The binder covers one face of a helix running from D62 to L74, together with the neighbouring strands, on an Arm DNA-binding domain-containing protein from Pseudomonadota.

Target: MLNDAKLRGAKPRDKAYKLTDSHRLYLEVKPSGGKLWRWNYSYDGKQKSMNFGIYPMVSLLDARTKRDEAYAVLC

Starting antibody Fv: VH: EVQLQQSGTVLARPGASVKMSCKASGYIFTGDFIHWVKQRPGQGLEWIGTIHLLSGDTSYNQKFKGKAKLTAVTSASTAYMEVSSLTNEDSAVYYCTRLNVVRGLWRVYWGQGTSVTVSS VL: DVLMTQTPLSLPVSLGDQASISCRSSQSLPTIKGNTYVEWYLQKPGQSPKLLIYKVSNRASGVPDRFSGSGSGTDFTLKISRVEAEDLGVYYCFQLSGPKTFGGGTKLEIK

Backbone model:
């Protein structure tokens, strides 16, 4: 489970890494320091990923809302 | 400010098809779903289906599978709906709508509607 | 399929009255991380619907505090504490926690 302290405190590393929330939502922290919301899902038997925008413009609550909408639409 | 602009009124014959558009404005490119809603004159609202603008992934109300086809042109920020094999029951106002959640603001935008009249 | 049954179908009021609109689902609505996704819309004559309430009880931006939503499980309610002329129109509940469905509508009108 993520919180704002973890999101703000996430530092870039040499390689991109993930900070996992719940229900397949995560924040990808890029080496550049960019923080991108992503969601993993299946569609027609294929594994796919969406982006929900960039933290902090898209907040944790916003990203969870986008995930919940996407889940309701696609699952 | 207008966020969803829909195409104009359509007069059509039974058995024809109509393709209508919903153009999203502003910076909304990724992660957005466009939902389509039908409203017959004097009646309530009915969900038709949903499309993800970037991926083109769709979900349909079972009632409208085969009747409505949703597509998108991502570069134009435009969703399309084609309604085929028109009958009088397809005469309605069709709305597109989307959710936009940024900086904690939950905003739902509706297009102005496209009126379709099917007459013999 | 989840049916959303709205009552009443027509609600005549005087300005300043309290109004209460009920929406009942045919099944208990699923939750996603403890949230139930029920929305309330107002459609004024000749206009597109406008969002009033999301996630059962949250007012949308710009919606006056005289509007409130509540409910859980199968029973959901929209209340207007003091009806104003701008509140007249048709109200719809909408659920998107399962297959998406609207209620049949409630027309709020002057006696």
């Amino acid at each position: 489970m993520l919180n704002d302290a973890k999101l703000r405190g996430a530092k870039p590393r040499d390689k991109a890494y993930k900070l996992t929330d719940s229900h397949r939502l995560y924040l990808e922290v890029k080496p550049s320091g960019g923080k991108l919301w992503r969601w993993n899902y299946s569609y027609d038997g294929k594994q796919k990923s969406m982006n929900f925008g960039i933290y902090p413009m898209v907040s944790l609550l916003d990203a969870r809302t986008k995930r919940d909408e996407a889940y309701a639409v696609l699952c | 400010e207008v966020q969803l602009q829909q195409s104009g009124t359509v007069l059509a014959r039974p058995g024809a098809s109509v393709k209508m558009s919903c153009k999203a404005s502003g910076y909304i490119f990724t992660g957005d779903f466009i939902h389509w809603v039908k409203q017959r004159p004097g009646q309530g609202l009915e969900w038709i289906g949903t499309i993800h603008l970037l991926s083109g992934d769709t979900s349909y109300n079972q009632k409208f599978k085969g009747k409505a086809k949703l597509t998108a042109v991502t570069s134009a920020s435009t969703a399309y709906m084609e309604v085929s094999s028109l009958t009088n029951e397809d005469s309605a106002v069709y709305y597109c709508t989307r959710l936009n959640v940024v900086r904690g603001l939950w905003r739902v935008y509706w297009g102005q509607g496209t009126s379709v009249t099917v007459s013999s | 399929d989840v049916l959303m049954t709205q009552t009443p179908l027509s609600l005549p009021v005087s300005l300043g009255d309290q109004a209460s609109i009920s929406c009942r689902s045919s099944q208990s609505l699923p939750t996603i991380k403890g949230n139930t996704y029920v929305e309330w819309y107002l459609q004024k004559p000749g206009q597109s619907p406008k969002l009033l309430i999301y996630k059962v009880s949250n007012r949308a931006s710009g919606v006056p505090d005289r509007f409130s939503g509540s409910g859980s499980g199968t029973d959901f309610t929209l209340k207007i504490s003091r009806v104003e002329a701008e509140d007249l129109g048709v109200y719809y509940c909408f659920q998107l926690s399962g297959p998406k469905t609207f209620g049949g509508g409630t027309k709020l009108e002057i006696k």

Binder residues are marked HC (heavy chain) or LC (light chain) and numbered sequentially along each chain; unmarked residues belong to the target. All structures and binding outcomes here are computed, not measured. Each mutant is built on and compared with the working design, the best one so far.

What does HC V102L do? The valine, in CDR-H3, only grazes D62. The mutation is predicted to boost binding and enters the working design. Leucine rests against M57 and V58, so its extra length probably brings a hydrophobic patch within reach.

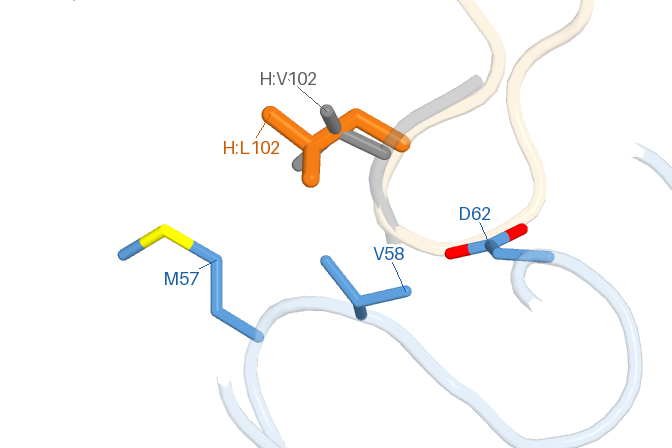
HC V102L, with the old side chain in gray, the new one in orange and target M57, V58 and D62 in blue. The close-ups each come from a single predicted structure, whose polar contacts are dashed; only those that persist from model to model count as bonds in the text.

How does HC F33M/R103S fare? HC F33 lies against M50, E69, A70, V73 and L74, while HC R103 makes a backbone hydrogen bond to D62. Predicted binding is far weaker, and the pair is dropped. The mutant cannot be placed reliably; losing the ring is a plausible cause, though the mutations are not separated.

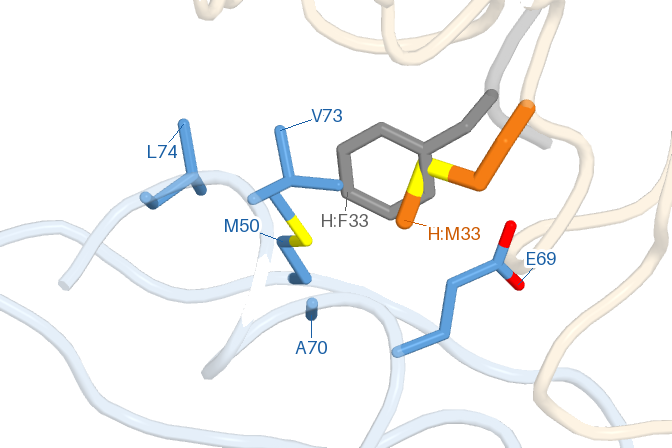
HC F33M overlaid on the earlier pose, with M50, E69, A70, V73 and L74.

What about HC T50I/H52L/V101W with LC Y37K? The original HC residues touch V73, M50 and the D62/T65 pair, respectively, and LC Y37 hydrogen-bonds to D68. The mutant underperforms in silico and is set aside. HC W101 adds a hydrogen bond to D62, and LC K37 trades D68 for a salt bridge with E69. Losses elsewhere may outweigh these gains: HC F33 leaves M50, HC L99 leaves E69, and HC G104 loses its backbone bond to D62.

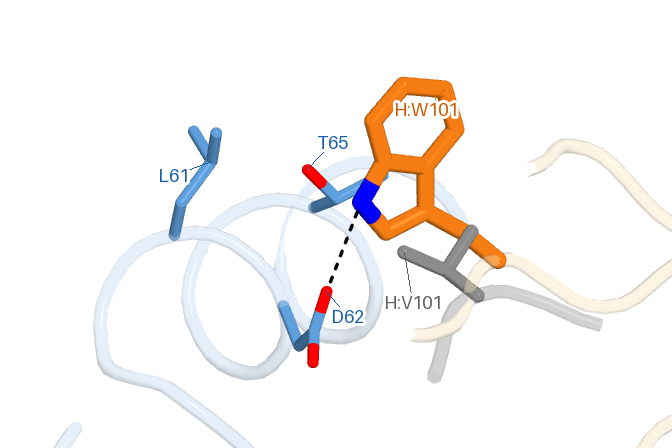
HC V101W beside L61, D62 and T65.

What happens with HC T50Y? The threonine sits against V73. Predicted affinity decreases sharply, so threonine stays. No dependable pose emerges, but tyrosine may be too bulky for this spot.

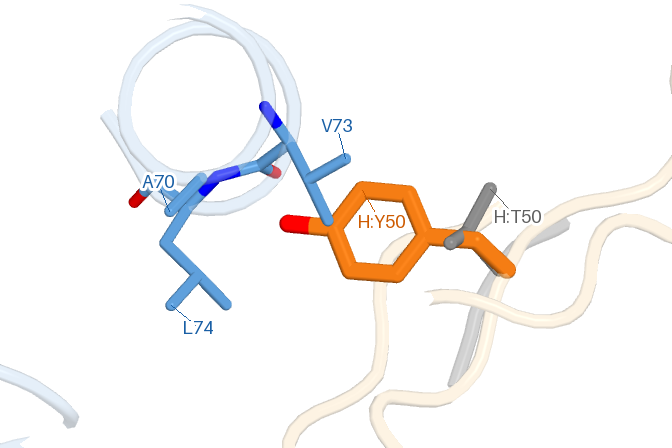
HC T50Y overlaid on the earlier pose, with A70, V73 and L74.

How do HC S55R/T58V/R103P and LC L96F act together? HC S55 brushes Y41 and K48, LC L96 brushes A72, and HC T58 and HC R103 make backbone hydrogen bonds to Y43 and D62. The set is predicted to be very damaging and is discarded. With no reliable complex, causes are guesses: arginine may repel K48, or proline may distort CDR-H3.

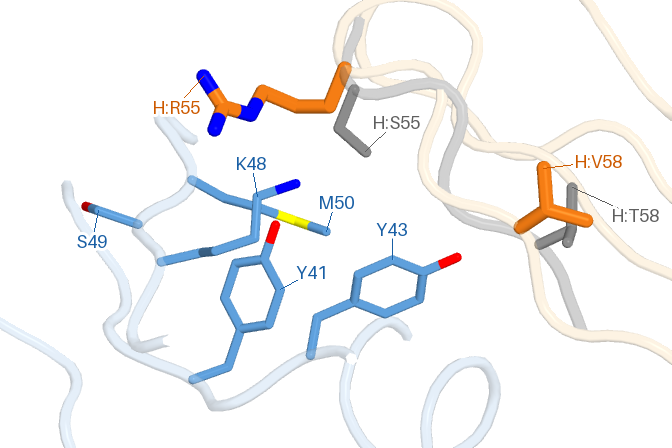
HC S55R/T58V near Y41, Y43 and K48.

What is the effect of LC K100W? In the working design, this lysine makes only glancing contact with A72 and V73. Predicted binding is stronger, and the mutation is kept. Tryptophan itself hardly reaches V73, but HC W47 now meets that residue as HC F33 leaves it, and LC K33 leaves R67. The benefit may be indirect, through repacking.

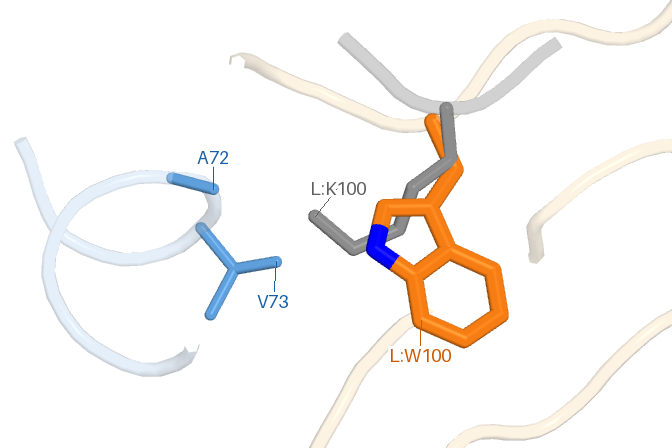
LC K100W beside A72 and V73.

And HC S59N? The serine touches V73 and hydrogen-bonds to its backbone. The mutation is predicted to diminish binding and is not kept. Asparagine preserves both contacts, but V73 passes from HC W47 back to HC F33, suggesting that the larger side chain disturbs nearby packing.

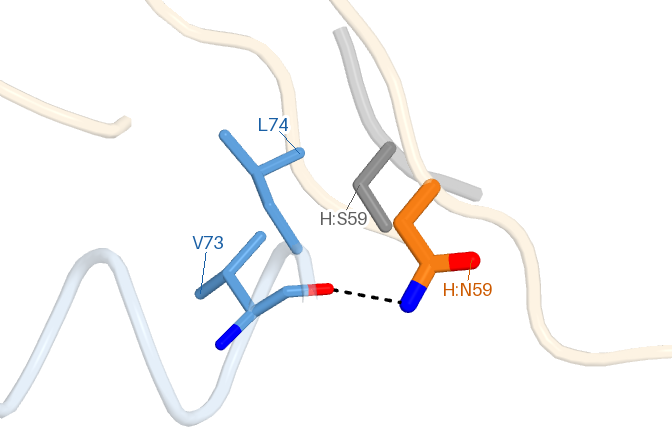
HC S59N with V73 and L74.

What comes of HC G31S/F33Y? HC G31 skims N51, F52 and K66, and HC F33 now lies against M50, F52, E69 and A70. The mutant underperforms badly in silico and is dropped. Its placement is uncertain; one possibility is that the tyrosine hydroxyl fits poorly in a largely nonpolar site.

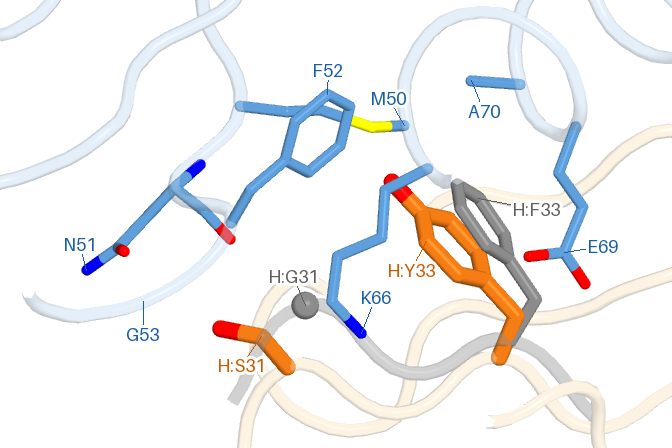
HC G31S/F33Y overlaid on the earlier pose, near M50, F52, K66 and E69.

How does HC V101Y/R103V with LC K33H/G98L compare? HC V101 touches D62 and T65, HC R103 has its backbone bond to D62, LC K33 touches M1 and H23, and LC G98 grazes A72. Predicted affinity decreases steeply, leaving the working design unchanged. No trustworthy pose is found, though larger residues at HC 101 or LC 98 could crowd the helix.

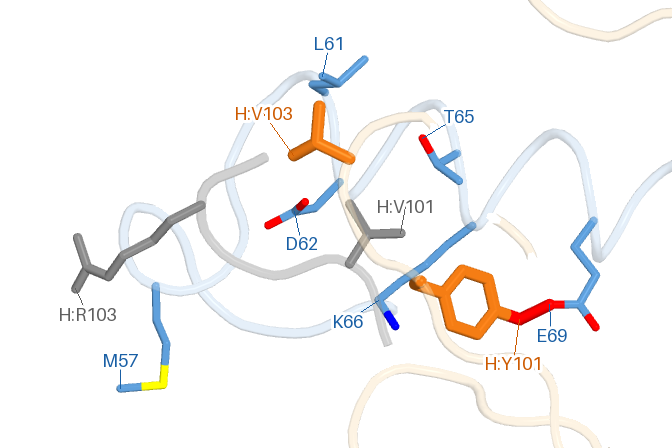
HC V101Y/R103V near D62, T65 and K66.

What does HC H35R bring? The histidine contacts E69 and hydrogen-bonds to it. Arginine is predicted to be highly damaging, so histidine remains. The mutant forms a salt bridge with E69 and gains contacts elsewhere, while HC W47 loses V73. These changes do not explain so large a drop, though the long side chain may strain the fit.

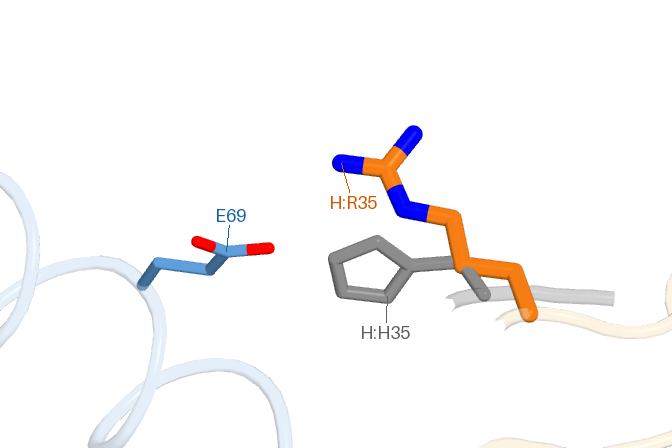
HC H35R beside E69.

What if HC G31S is paired with LC L96F? The glycine lightly touches N51, F52 and K66, as the leucine does A72. The pair outperforms the working design in silico and is carried forward. HC S31 meets F52 and hydrogen-bonds to K66, which loses its salt bridge with HC D32, and LC F96 lies against E69. Either mutation could supply the gain. Both appeared in earlier losing mutants, which points to their companions as the trouble there.

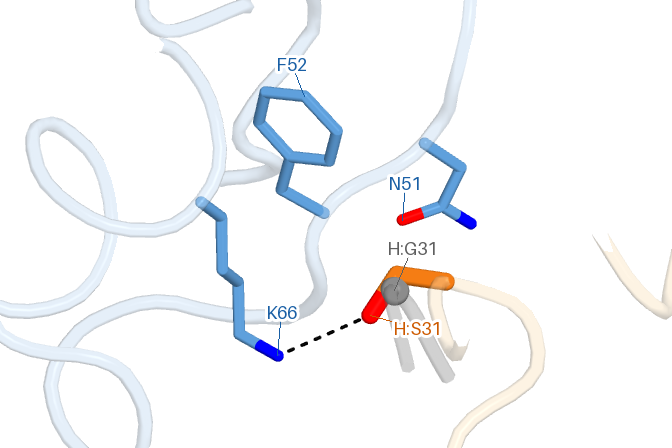
HC G31S with N51, F52 and K66.

How does LC P99F behave? The proline just reaches A72. Predicted binding is weaker, and proline stays. Phenylalanine finds no lasting target contact, although HC L102 regains V58. Proline may help hold CDR-L3 in shape.

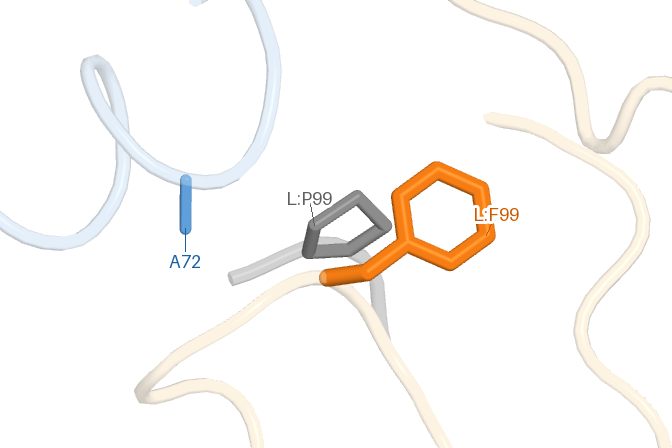
LC P99F near A72.

What about HC Y27L with LC N35D? The tyrosine brushes M57, and the asparagine brushes D68. Predicted affinity is essentially unchanged, and neither is adopted. HC L27 has no steady partner and LC D35 only grazes L61, consistent with marginal roles at this stage.

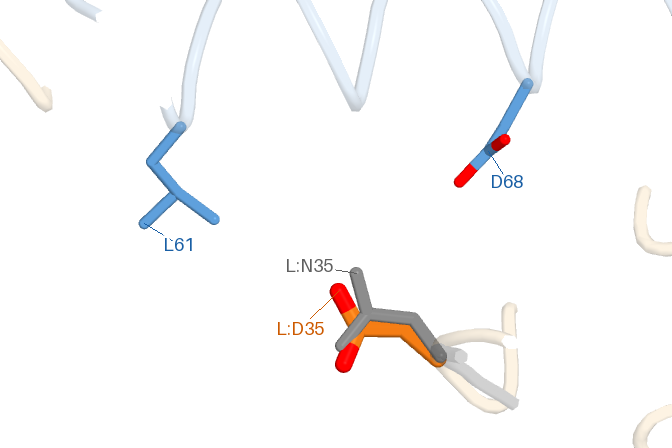
LC N35D with L61 and D68.

What follows from HC D57S? The aspartate hydrogen-bonds to Y41, touches Y43 and forms a salt bridge with K48. The mutation is predicted to diminish binding and is left out. Serine keeps both tyrosine contacts, so the missing charge pair is the likely cost.

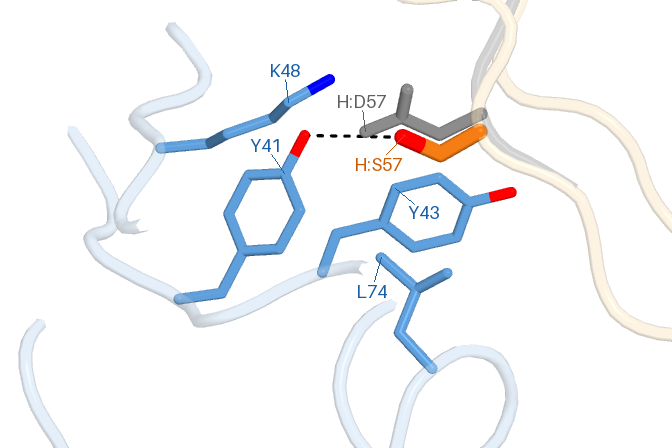
HC D57S among Y41, Y43, K48 and L74.

How does HC F29S/L99N with LC I32L/K33L turn out? HC F29 touches V58, HC L99 touches E69, LC I32 skims H23 and D68, and LC K33 now has no steady partner. The set is predicted to be advantageous and joins the working design. HC N99 hydrogen-bonds to E69, both LC leucines meet Y71, and LC L33 also covers H23 and D68, while HC S29 merely grazes K66. Elsewhere, HC W106 gains E69, LC N35 hydrogen-bonds to D68 and HC L102 leaves M57. Better polar pairing and hydrophobic packing may both contribute, but no mutation can be credited alone.

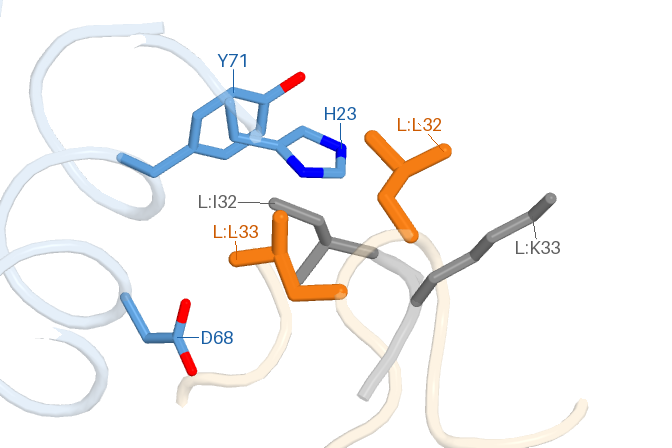
LC I32L/K33L with H23, D68 and Y71.

What does HC S31A change? The serine touches F52 and hydrogen-bonds to K66. Alanine is predicted to be tolerated, with no clear gain, so serine stays. F52 contact survives, while the K66 bond disappears and LC L32 and LC L33 lose some packing. That hydrogen bond appears dispensable.

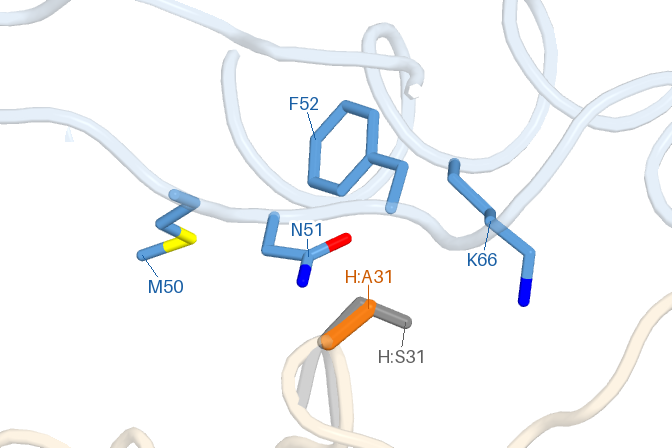
HC S31A near F52 and K66.

And HC F33Q? The ring again lies among M50, E69, A70, V73 and L74. Predicted binding is much weaker, and phenylalanine is retained. The mutant has no convincing pose; a polar amide probably cannot replace the ring in this hydrophobic site.

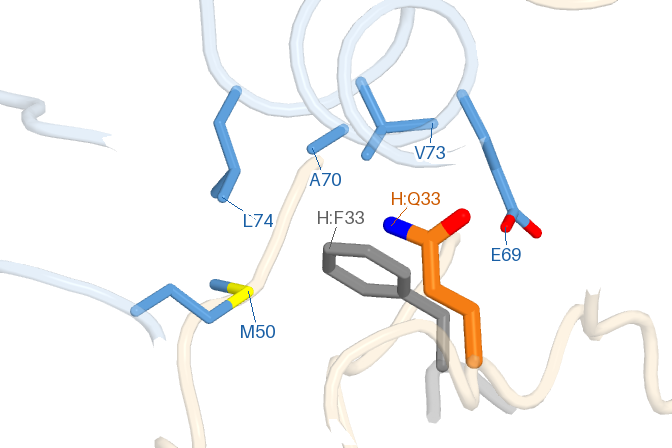
HC F33Q overlaid on the earlier pose, with M50, E69, A70, V73 and L74.

What is the result of HC R103N? The arginine bonds to D62 through its backbone. Predicted affinity holds level, and the working design stands. Asparagine makes the same bond, suggesting that the main chain matters more here than the side chain.

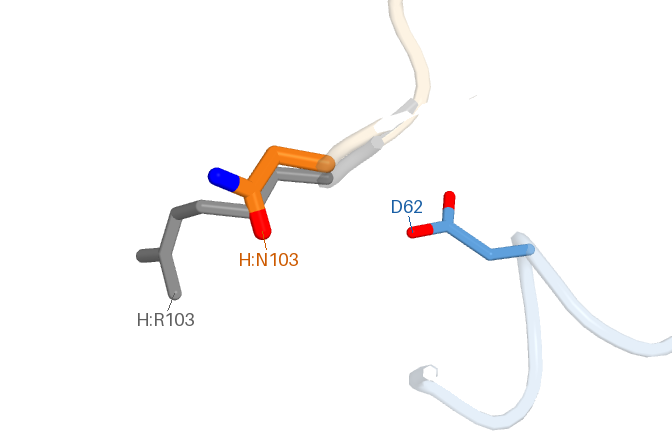
HC R103N beside D62.

The best design overall carries HC F29S/G31S/L99N/V102L and LC I32L/K33L/L96F/K100W. Its predicted binding is far stronger than that of the starting Fv, and its interface is modelled with confidence.

Final design: VH: EVQLQQSGTVLARPGASVKMSCKASGYISTSDFIHWVKQRPGQGLEWIGTIHLLSGDTSYNQKFKGKAKLTAVTSASTAYMEVSSLTNEDSAVYYCTRNNVLRGLWRVYWGQGTSVTVSS VL: DVLMTQTPLSLPVSLGDQASISCRSSQSLPTLLGNTYVEWYLQKPGQSPKLLIYKVSNRASGVPDRFSGSGSGTDFTLKISRVEAEDLGVYYCFQFSGPWTFGGGTKLEIK

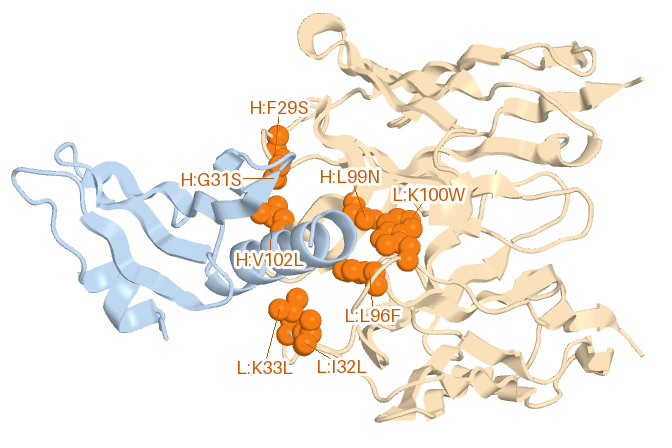
The final complex, with the target in pale blue, the binder in pale orange and the changed side chains as orange spheres.

What does this target want from a binder? The predictions favor phenylalanine at HC 33, seated between M50 and the helix residues E69, A70, V73 and L74. Every mutant replacing it fares far worse, although only glutamine is tested alone. Around it they favor modest polar side chains: histidine at HC 35 for E69, threonine at HC 50 and serine at HC 59 for V73, and aspartate at HC 57 opposite K48. CDR-H3 holds D62 through the backbone of HC 103 and HC 104, and covers T65 with HC V101 and HC W106.

Leucine at HC 102 and tryptophan at LC 100 each raise predicted affinity alone. Favored within combinations are a small residue at HC 31 by F52, asparagine at HC 99 and phenylalanine at LC 96 by E69, and leucines at LC 32 and LC 33 over Y71. The predictions argue against larger residues at HC 35, HC 50 and HC 59, against removing the HC 57 charge, and against phenylalanine in place of LC P99.